Shaping a minibinder for a carp immunoglobulin V-set domain

Let us begin with the surface we are covering. Our target, an immunoglobulin V-set domain-containing protein from Cyprinus carpio carpio, offers a strand with backbone available for pairing, a hydrophobic patch along it, and a tail beyond. Our 89-residue binder lays its own strand alongside, sets its first helix over the patch, and reaches the tail with its third helix.

Here is the target: MEGESVTLNTDVTEIHKHDDILWKYGAEKSLIAKINQETGNSSTYDVPDGRFRDRLKLDDQTGSLTITNITTQHAGLYEVKIAAAKLSSKTFILSVFQRGQCLE

And here is the starting binder: DKKEEFEEVIERIFDLIEQVIREKDIDLTDEQRKIIKFARKILEKTVENADFSDPKDRRFIIKLFRAVLKILAKFLKGHNVEIIFVLPD

Computed backbone of the complex, before any changes:
Amino acid sequence: MEGESVTLNTDVTEIHKHDDILWKYGAEKSLIAKINQETGNSSTYDVPDGRFRDRLKLDDQTGSLTITNITTQHAGLYEVKIAAAKLSSKTFILSVFQRGQCLE
Amino acid sequence: DKKEEFEEVIERIFDLIEQVIREKDIDLTDEQRKIIKFARKILEKTVENADFSDPKDRRFIIKLFRAVLKILAKFLKGHNVEIIFVLPD
Repeated sequence: MEGESVTLNTDVTEIHKHDDILWKYGAEKSLIAKINQETGNSSTYDVPDGRFRDRLKLDDQTGSLTITNITTQHAGLYEVKIAAAKLSSKTFILSVFQRGQCLE
Repeated sequence: DKKEEFEEVIERIFDLIEQVIREKDIDLTDEQRKIIKFARKILEKTVENADFSDPKDRRFIIKLFRAVLKILAKFLKGHNVEIIFVLPD
């Protein structure tokens, strides 16, 4: 089984010890990933329909989020909020075609 | 079917772009708003008229879609918005 992966880059080269990173998805702004500033541990979360189960990887150094085995269900709005010396955010509009249909 | 997929992707991406413009209170010029409307119409008409059994027509739609998204991404430059288009194999 081999699927396409997409990385949503934060444009941050290095996350510092006390920085917070929060990834939100969709109109509900559901939390799907974070880096805890106190422990430095990363966590990923699913949404009720399970579309992110075992598909999210969070880069501990940059806070960038990778979605593996991407499908059309993963399309939508993603937002990362970075709480460092200043609060910053970046929004991603993700559009996905079904695998193999467009070029075969 | 392939036509329905293209139609759904076009509808979805433009809905998302409009949502981002509203949520971030992005102030587009009158020309930029006209270009967005025109680009959507061209994509929709191209999909409507395409022969989806012909791979050349499908490839043309993909190239057109990418070009349109590149133009629209320029309107969002400076607002920390990135548009990502995925075409899995």

All structures and binding effects here are model predictions, and experiments might show something different.

At the start, binder residues 80 to 86 pair with target T91 to F97, and hydrophobic side chains gather around target I93 and F97. Each mutant is built on the best design so far, the template, and its replacements carry forward only if it improves on that template.

I62→K may make the binder less potent at binding than the starting template. In the third helix, isoleucine rests against target F97 and C102, whereas lysine leaves both for target L103. A charged side chain probably suits this hydrophobic spot poorly.

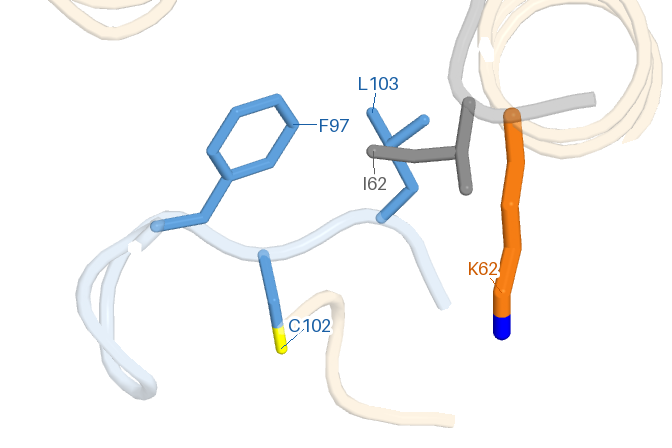
I62→K beside target F97, C102 and L103, with the old side chain gray, the new one orange and target residues blue. Here and below, any dashes link polar atoms that lie close in one sampled model; a bond that most other predictions lack is treated as absent in the text.

Adding K2→Y should make binding tighter. This first-helix position moves from target Q101 to R99, and binder E5 gains a salt bridge to that arginine. The ring may help hold the arginine in place. This mutant becomes our template.

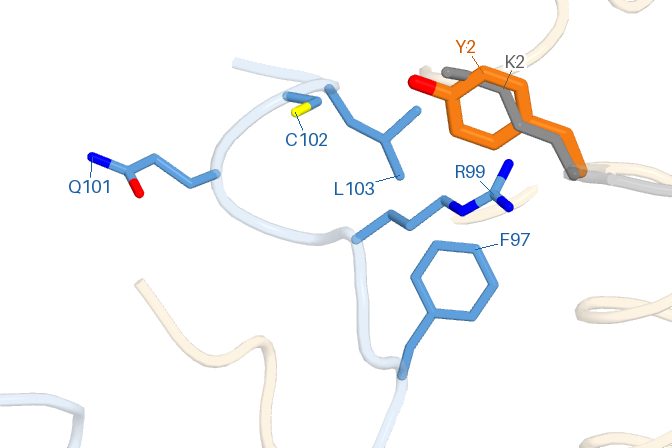
K2→Y with target R99 and Q101.

With P55→K, binding is expected to decrease relative to the template. Proline, in the third helix, has no steady target contact, while lysine reaches target E104. That gain does not explain the result; perhaps proline matters for the helix's local shape.

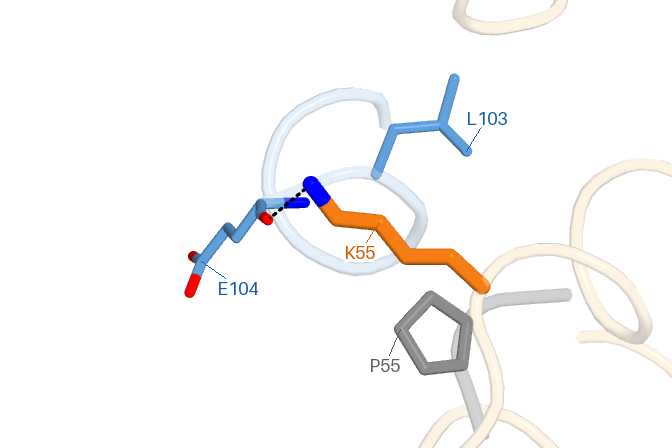
P55→K with target L103 and E104.

If the binder undergoes R12→F + F85→M + V86→S + L87→F, the complex is predicted to form far less readily. On the strand, serine keeps the backbone pairing but loses valine's packing against target E4, V6 and I70, while M85 and F87 retain only target F97. In the first helix, F12 gives up a hydrogen bond to target A75. Lost hydrophobic packing is plausible, but we cannot separate the causes.

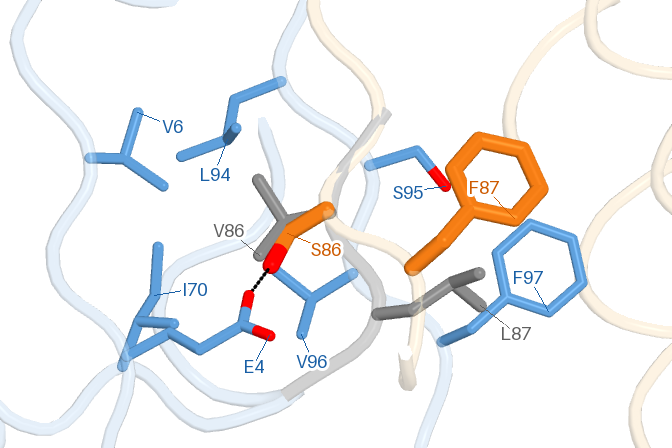
V86→S + L87→F with target V6, I70 and F97.

E82→Q may leave the binder less potent at binding than the template. This strand residue keeps its backbone pairing, but its salt bridge to target K90 becomes a hydrogen bond. The two side chains are similar in shape, so the charge itself seems useful.

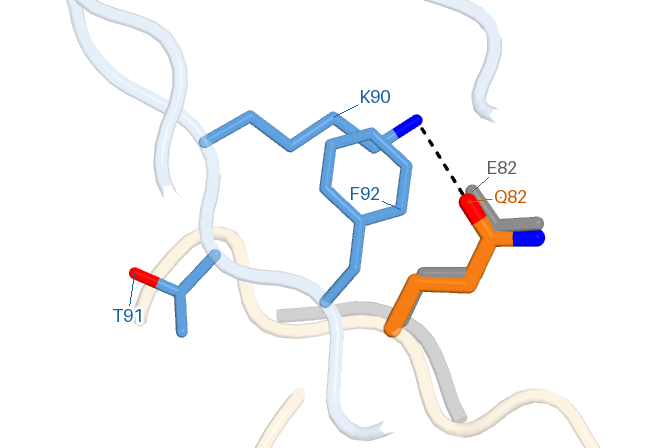
E82→Q with target K90, T91 and F92.

Introducing E5→Y + N80→W + V86→Y + L87→A should make binding much weaker. Binder position 5 loses its salt bridge to target R99, and loop position 80 its hydrogen bond to target S89. On the strand, Y86 adds a hydrogen bond to target E4, while A87 lets go of target G100. The new contacts apparently cannot repay the losses.

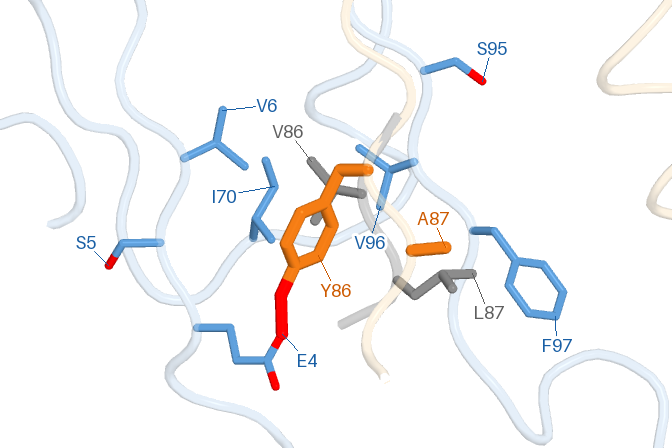
V86→Y + L87→A with target E4, V6, I70 and F97.

For I62→W, we expect binding to fall below the template's. Tryptophan keeps target L103 but loses target F97, and binder I13 comes away from target I93. Hydrophobicity alone seems insufficient, and the ring may be too bulky.

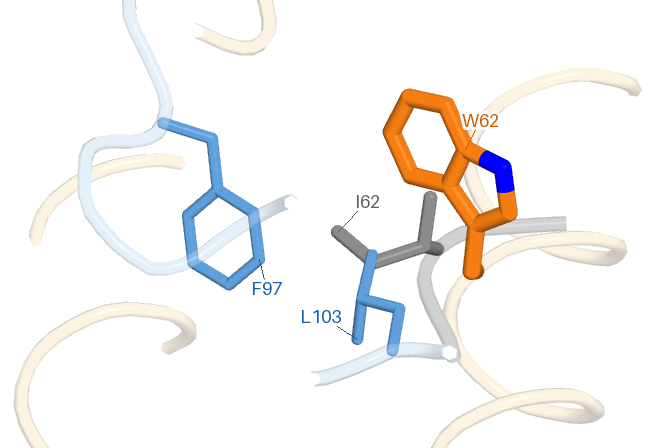
I62→W with target F97 and L103.

After R12→K + I13→V + I84→A + L87→P, the complex should form far less readily. In the first helix, K12 loses the hydrogen bond to target A75, and V13 only grazes target I93 and S95. On the strand, A84 still meets target L94, but P87 hardly reaches target F97. Shortening several side chains together probably loosens both helix and strand.

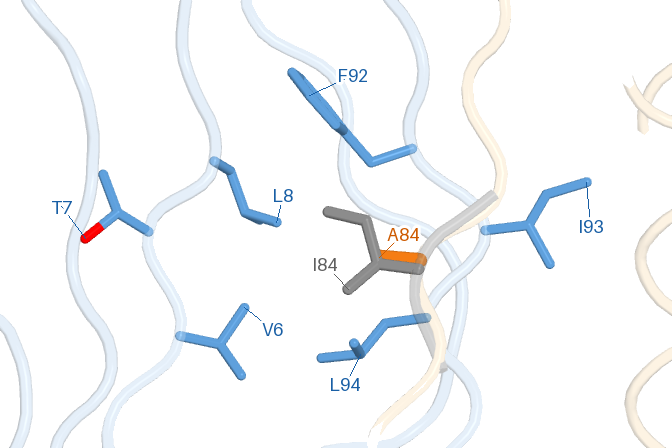
I84→A with target F92, I93 and L94.

E5→Y + L16→V + F85→H + D89→E may render the binder far less potent at binding. The salt bridge to target R99 passes from position 5 to the binder's terminal E89. Meanwhile V16, in the first helix, loses target G76, and H85 loses target S95. A relocated charge pair apparently does not offset the other changes.

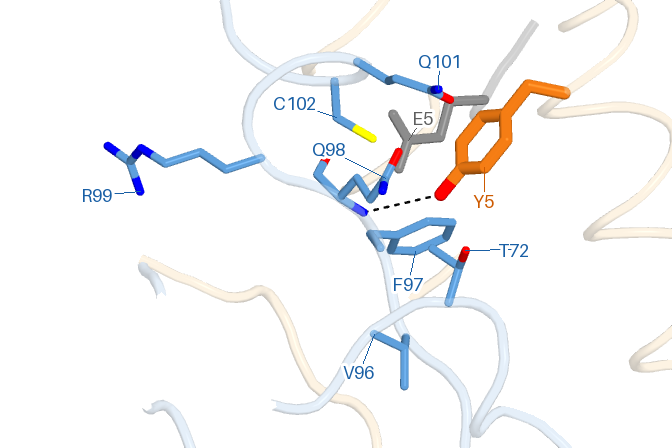
E5→Y with target Q98, R99, Q101 and C102.

Putting N80→G into the template should weaken binding. Just ahead of the strand, asparagine hydrogen-bonds to the backbone of target S89 and leans on target K90. Glycine keeps only the backbone pairing with target T91, and its flexibility may loosen this end.

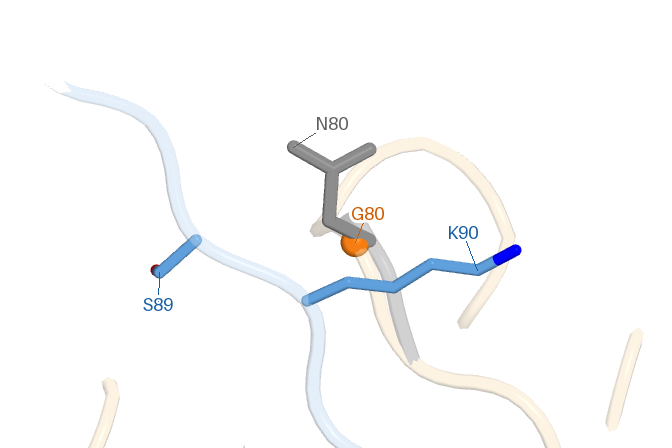
N80→G with target S89 and K90.

With Y2→L, binding is expected to stay about level with the template. Leucine meets target Q101 instead of R99, and binder E5 loses its salt bridge, but binder F6 and I62 pick up target C102. These shifts may roughly cancel, and we keep tyrosine.

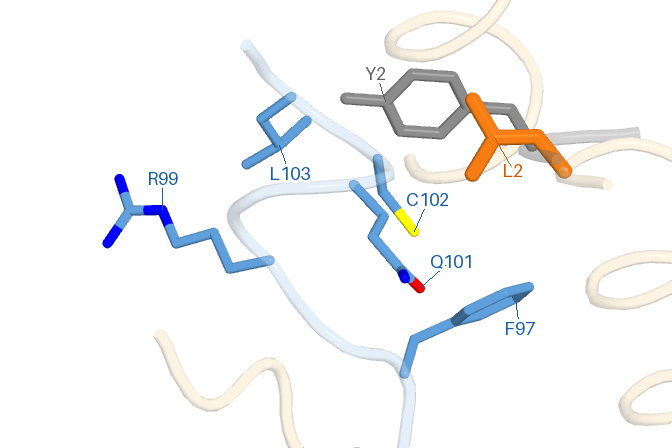
Y2→L with target R99, Q101 and C102.

If we make I62→M, the complex is predicted to form less readily. Methionine holds target F97 but loses target L103. Since lysine and tryptophan also fall short, isoleucine's compact, branched shape may be what fits here.

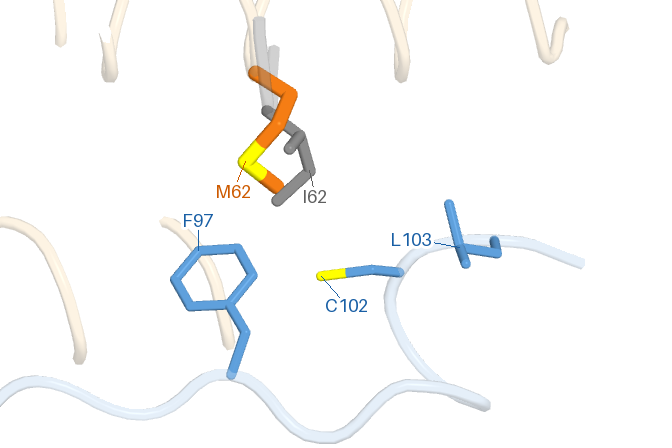
I62→M with target F97, C102 and L103.

R59→D + L76→A + E82→A + I84→A may give a far less potent binder than the template. In the third helix, D59 loses target L103, and A76 loses a faint touch on target I93. The strand alanines preserve backbone pairing but surrender the salt bridge to target K90 and the packing against target L94. Pairing seems to need side-chain support.

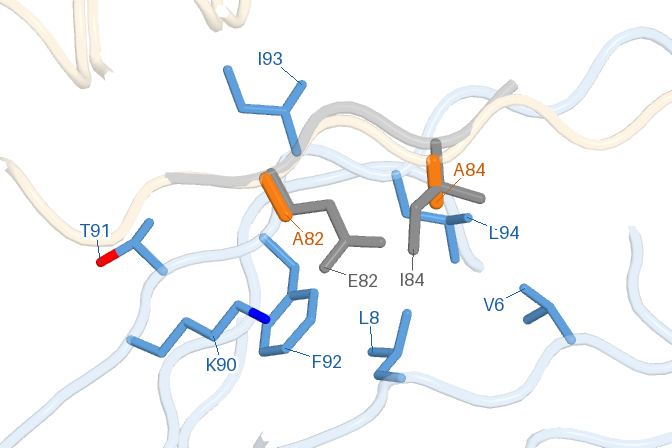
I84→A + E82→A with target K90, F92 and L94.

Adding E5→P should make binding weaker. Proline still touches target F97, but it loses glutamate's hydrogen bond to the backbone of target Q98 and salt bridge to target R99. Lacking a backbone amide hydrogen, it may also disturb the first helix.

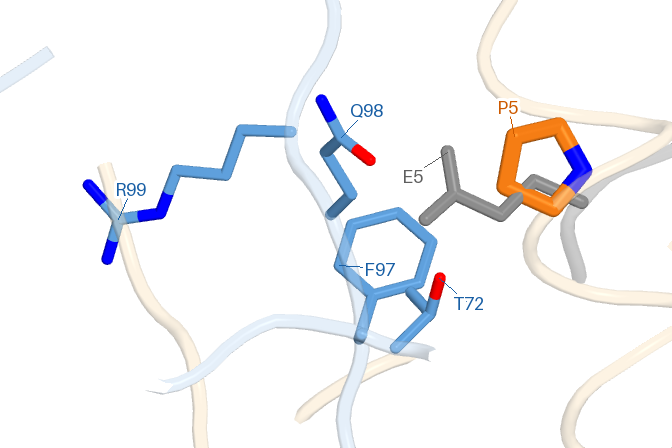
E5→P with target F97, Q98 and R99.

With N80→T + V81→D + V86→N + P88→Y, binding is expected to drop far below the template's. The binder cannot be placed reliably, so we have no new contacts to read. In the template, V81 covers target I93 and V86 covers target V6 and I70, so polar replacements plausibly suit these sites badly.

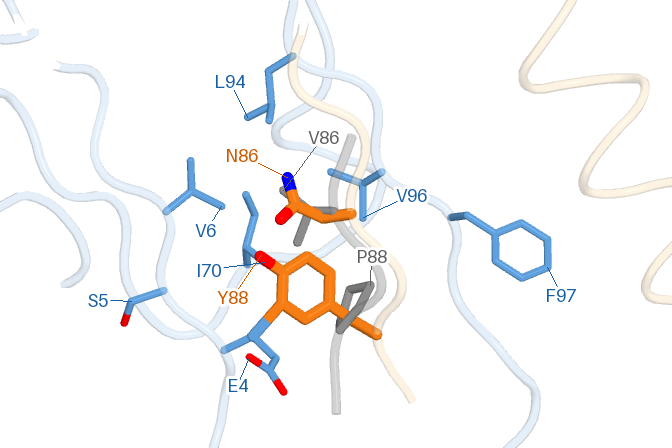
P88→Y + V86→N with target V6, I70 and V96.

If the binder takes E23→D + I62→V + L76→I + E82→A, the complex should form much less readily. The shorter D23 in the first helix loses the salt bridge to target K29, and A82 loses the one to target K90. Binder V62 has no steady contact, while I76 stays marginal. Reach appears to matter even when the chemistry is conserved.

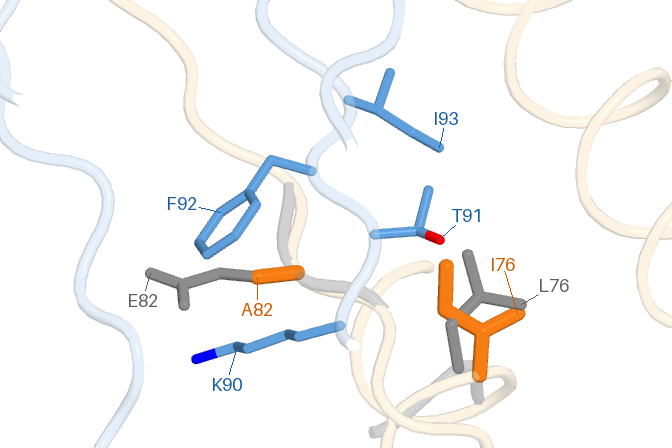
E82→A + L76→I with target K90, F92 and I93.

Y2→F + E82→A + I83→A + D89→W may make the binder far less potent at binding. Again the salt bridge to target K90 disappears, and A83 on the strand scarcely reaches target I93. Both new rings find target L103, but these tail contacts seem a poor exchange for central ones.

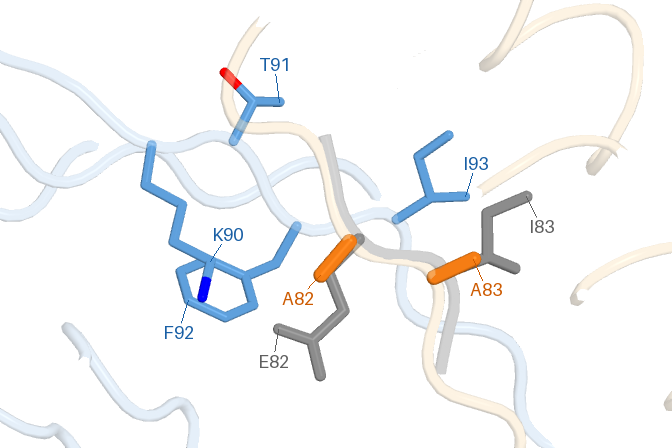
E82→A + I83→A with target K90, F92 and I93.

Introducing I13→L + F85→L + L87→Q + D89→G should weaken binding. Binder L13 only brushes target I93 and S95, and Q87 keeps target F97 but loses G100. Binder L85 retains its partners, and position 89 remains peripheral. Looser packing may account for the decline.

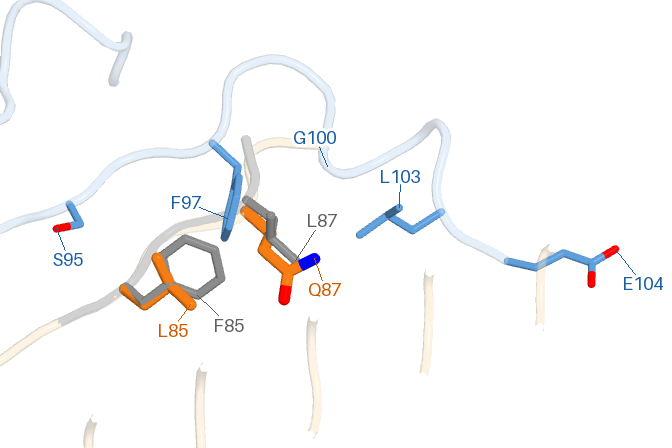
L87→Q + F85→L with target S95, F97 and G100.

With L16→D + R58→E + E82→Q + P88→L, binding is expected to increase relative to the template. At the strand's end, L88 adds packing against target E4 and T71, and backbone hydrogen bonds with target F97, Q98 and R99. Leucine has the amide hydrogen that proline lacks, which may help extend the pairing. In the third helix, position 58 trades contact with target L103 for a salt bridge to target R99.

Notice that binder D16 loses target G76, and that E82→Q is unfavorable on its own. The gains probably outweigh such costs, though no single replacement can take the credit. All four carry forward.

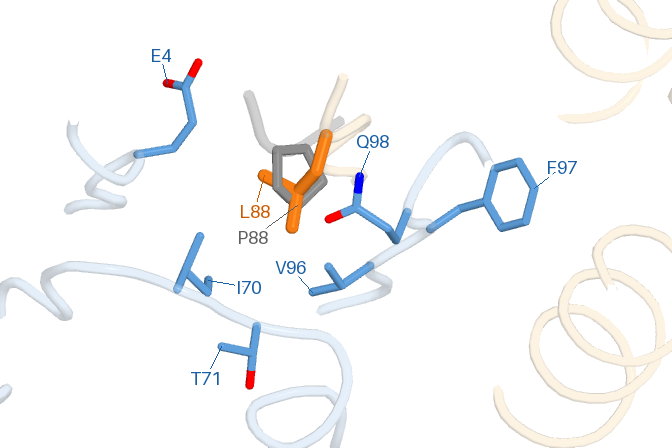
P88→L with target E4, T71, F97 and Q98.

Our best design therefore carries K2→Y + L16→D + R58→E + E82→Q + P88→L, and it is predicted to bind far better than the start.

Here is its sequence: DYKEEFEEVIERIFDDIEQVIREKDIDLTDEQRKIIKFARKILEKTVENADFSDPKDERFIIKLFRAVLKILAKFLKGHNVQIIFVLLD

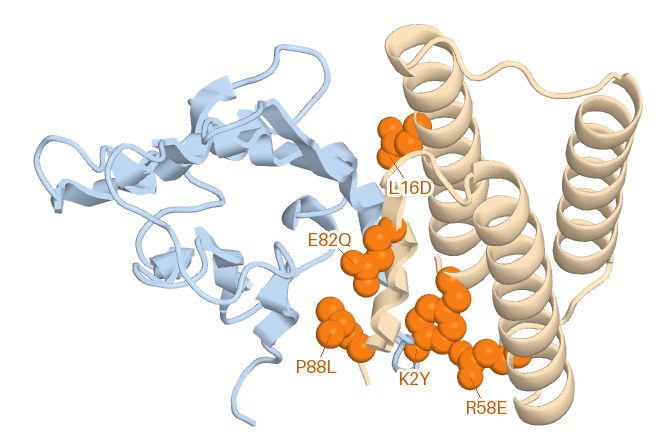
The whole final complex, with the target pale blue, the binder pale orange and side chains that differ from the start as orange spheres.

So what does this target want? The predictions favor a binder strand paired from target T91 through R99, with hydrophobic side chains at binder positions 81 and 83 to 88. Binder F6, V9, I13 and V20 complete the cover over target F97 and I93. Around that core, they favor hydrogen bonds from binder R12 and N80, and glutamates that reach target K29 and R99. Tyrosine or leucine serves at position 2. At position 82, glutamate beats glutamine in isolation, although our best design carries glutamine.

The predictions argue against proline at binder position 5, glycine at 80, lysine at 55, and exchanging isoleucine at 62, even though that residue has no steady target contact in the final complex. With less certainty, since the replacements come in groups, they also discourage shrinking the strand's hydrophobic side chains or making them polar.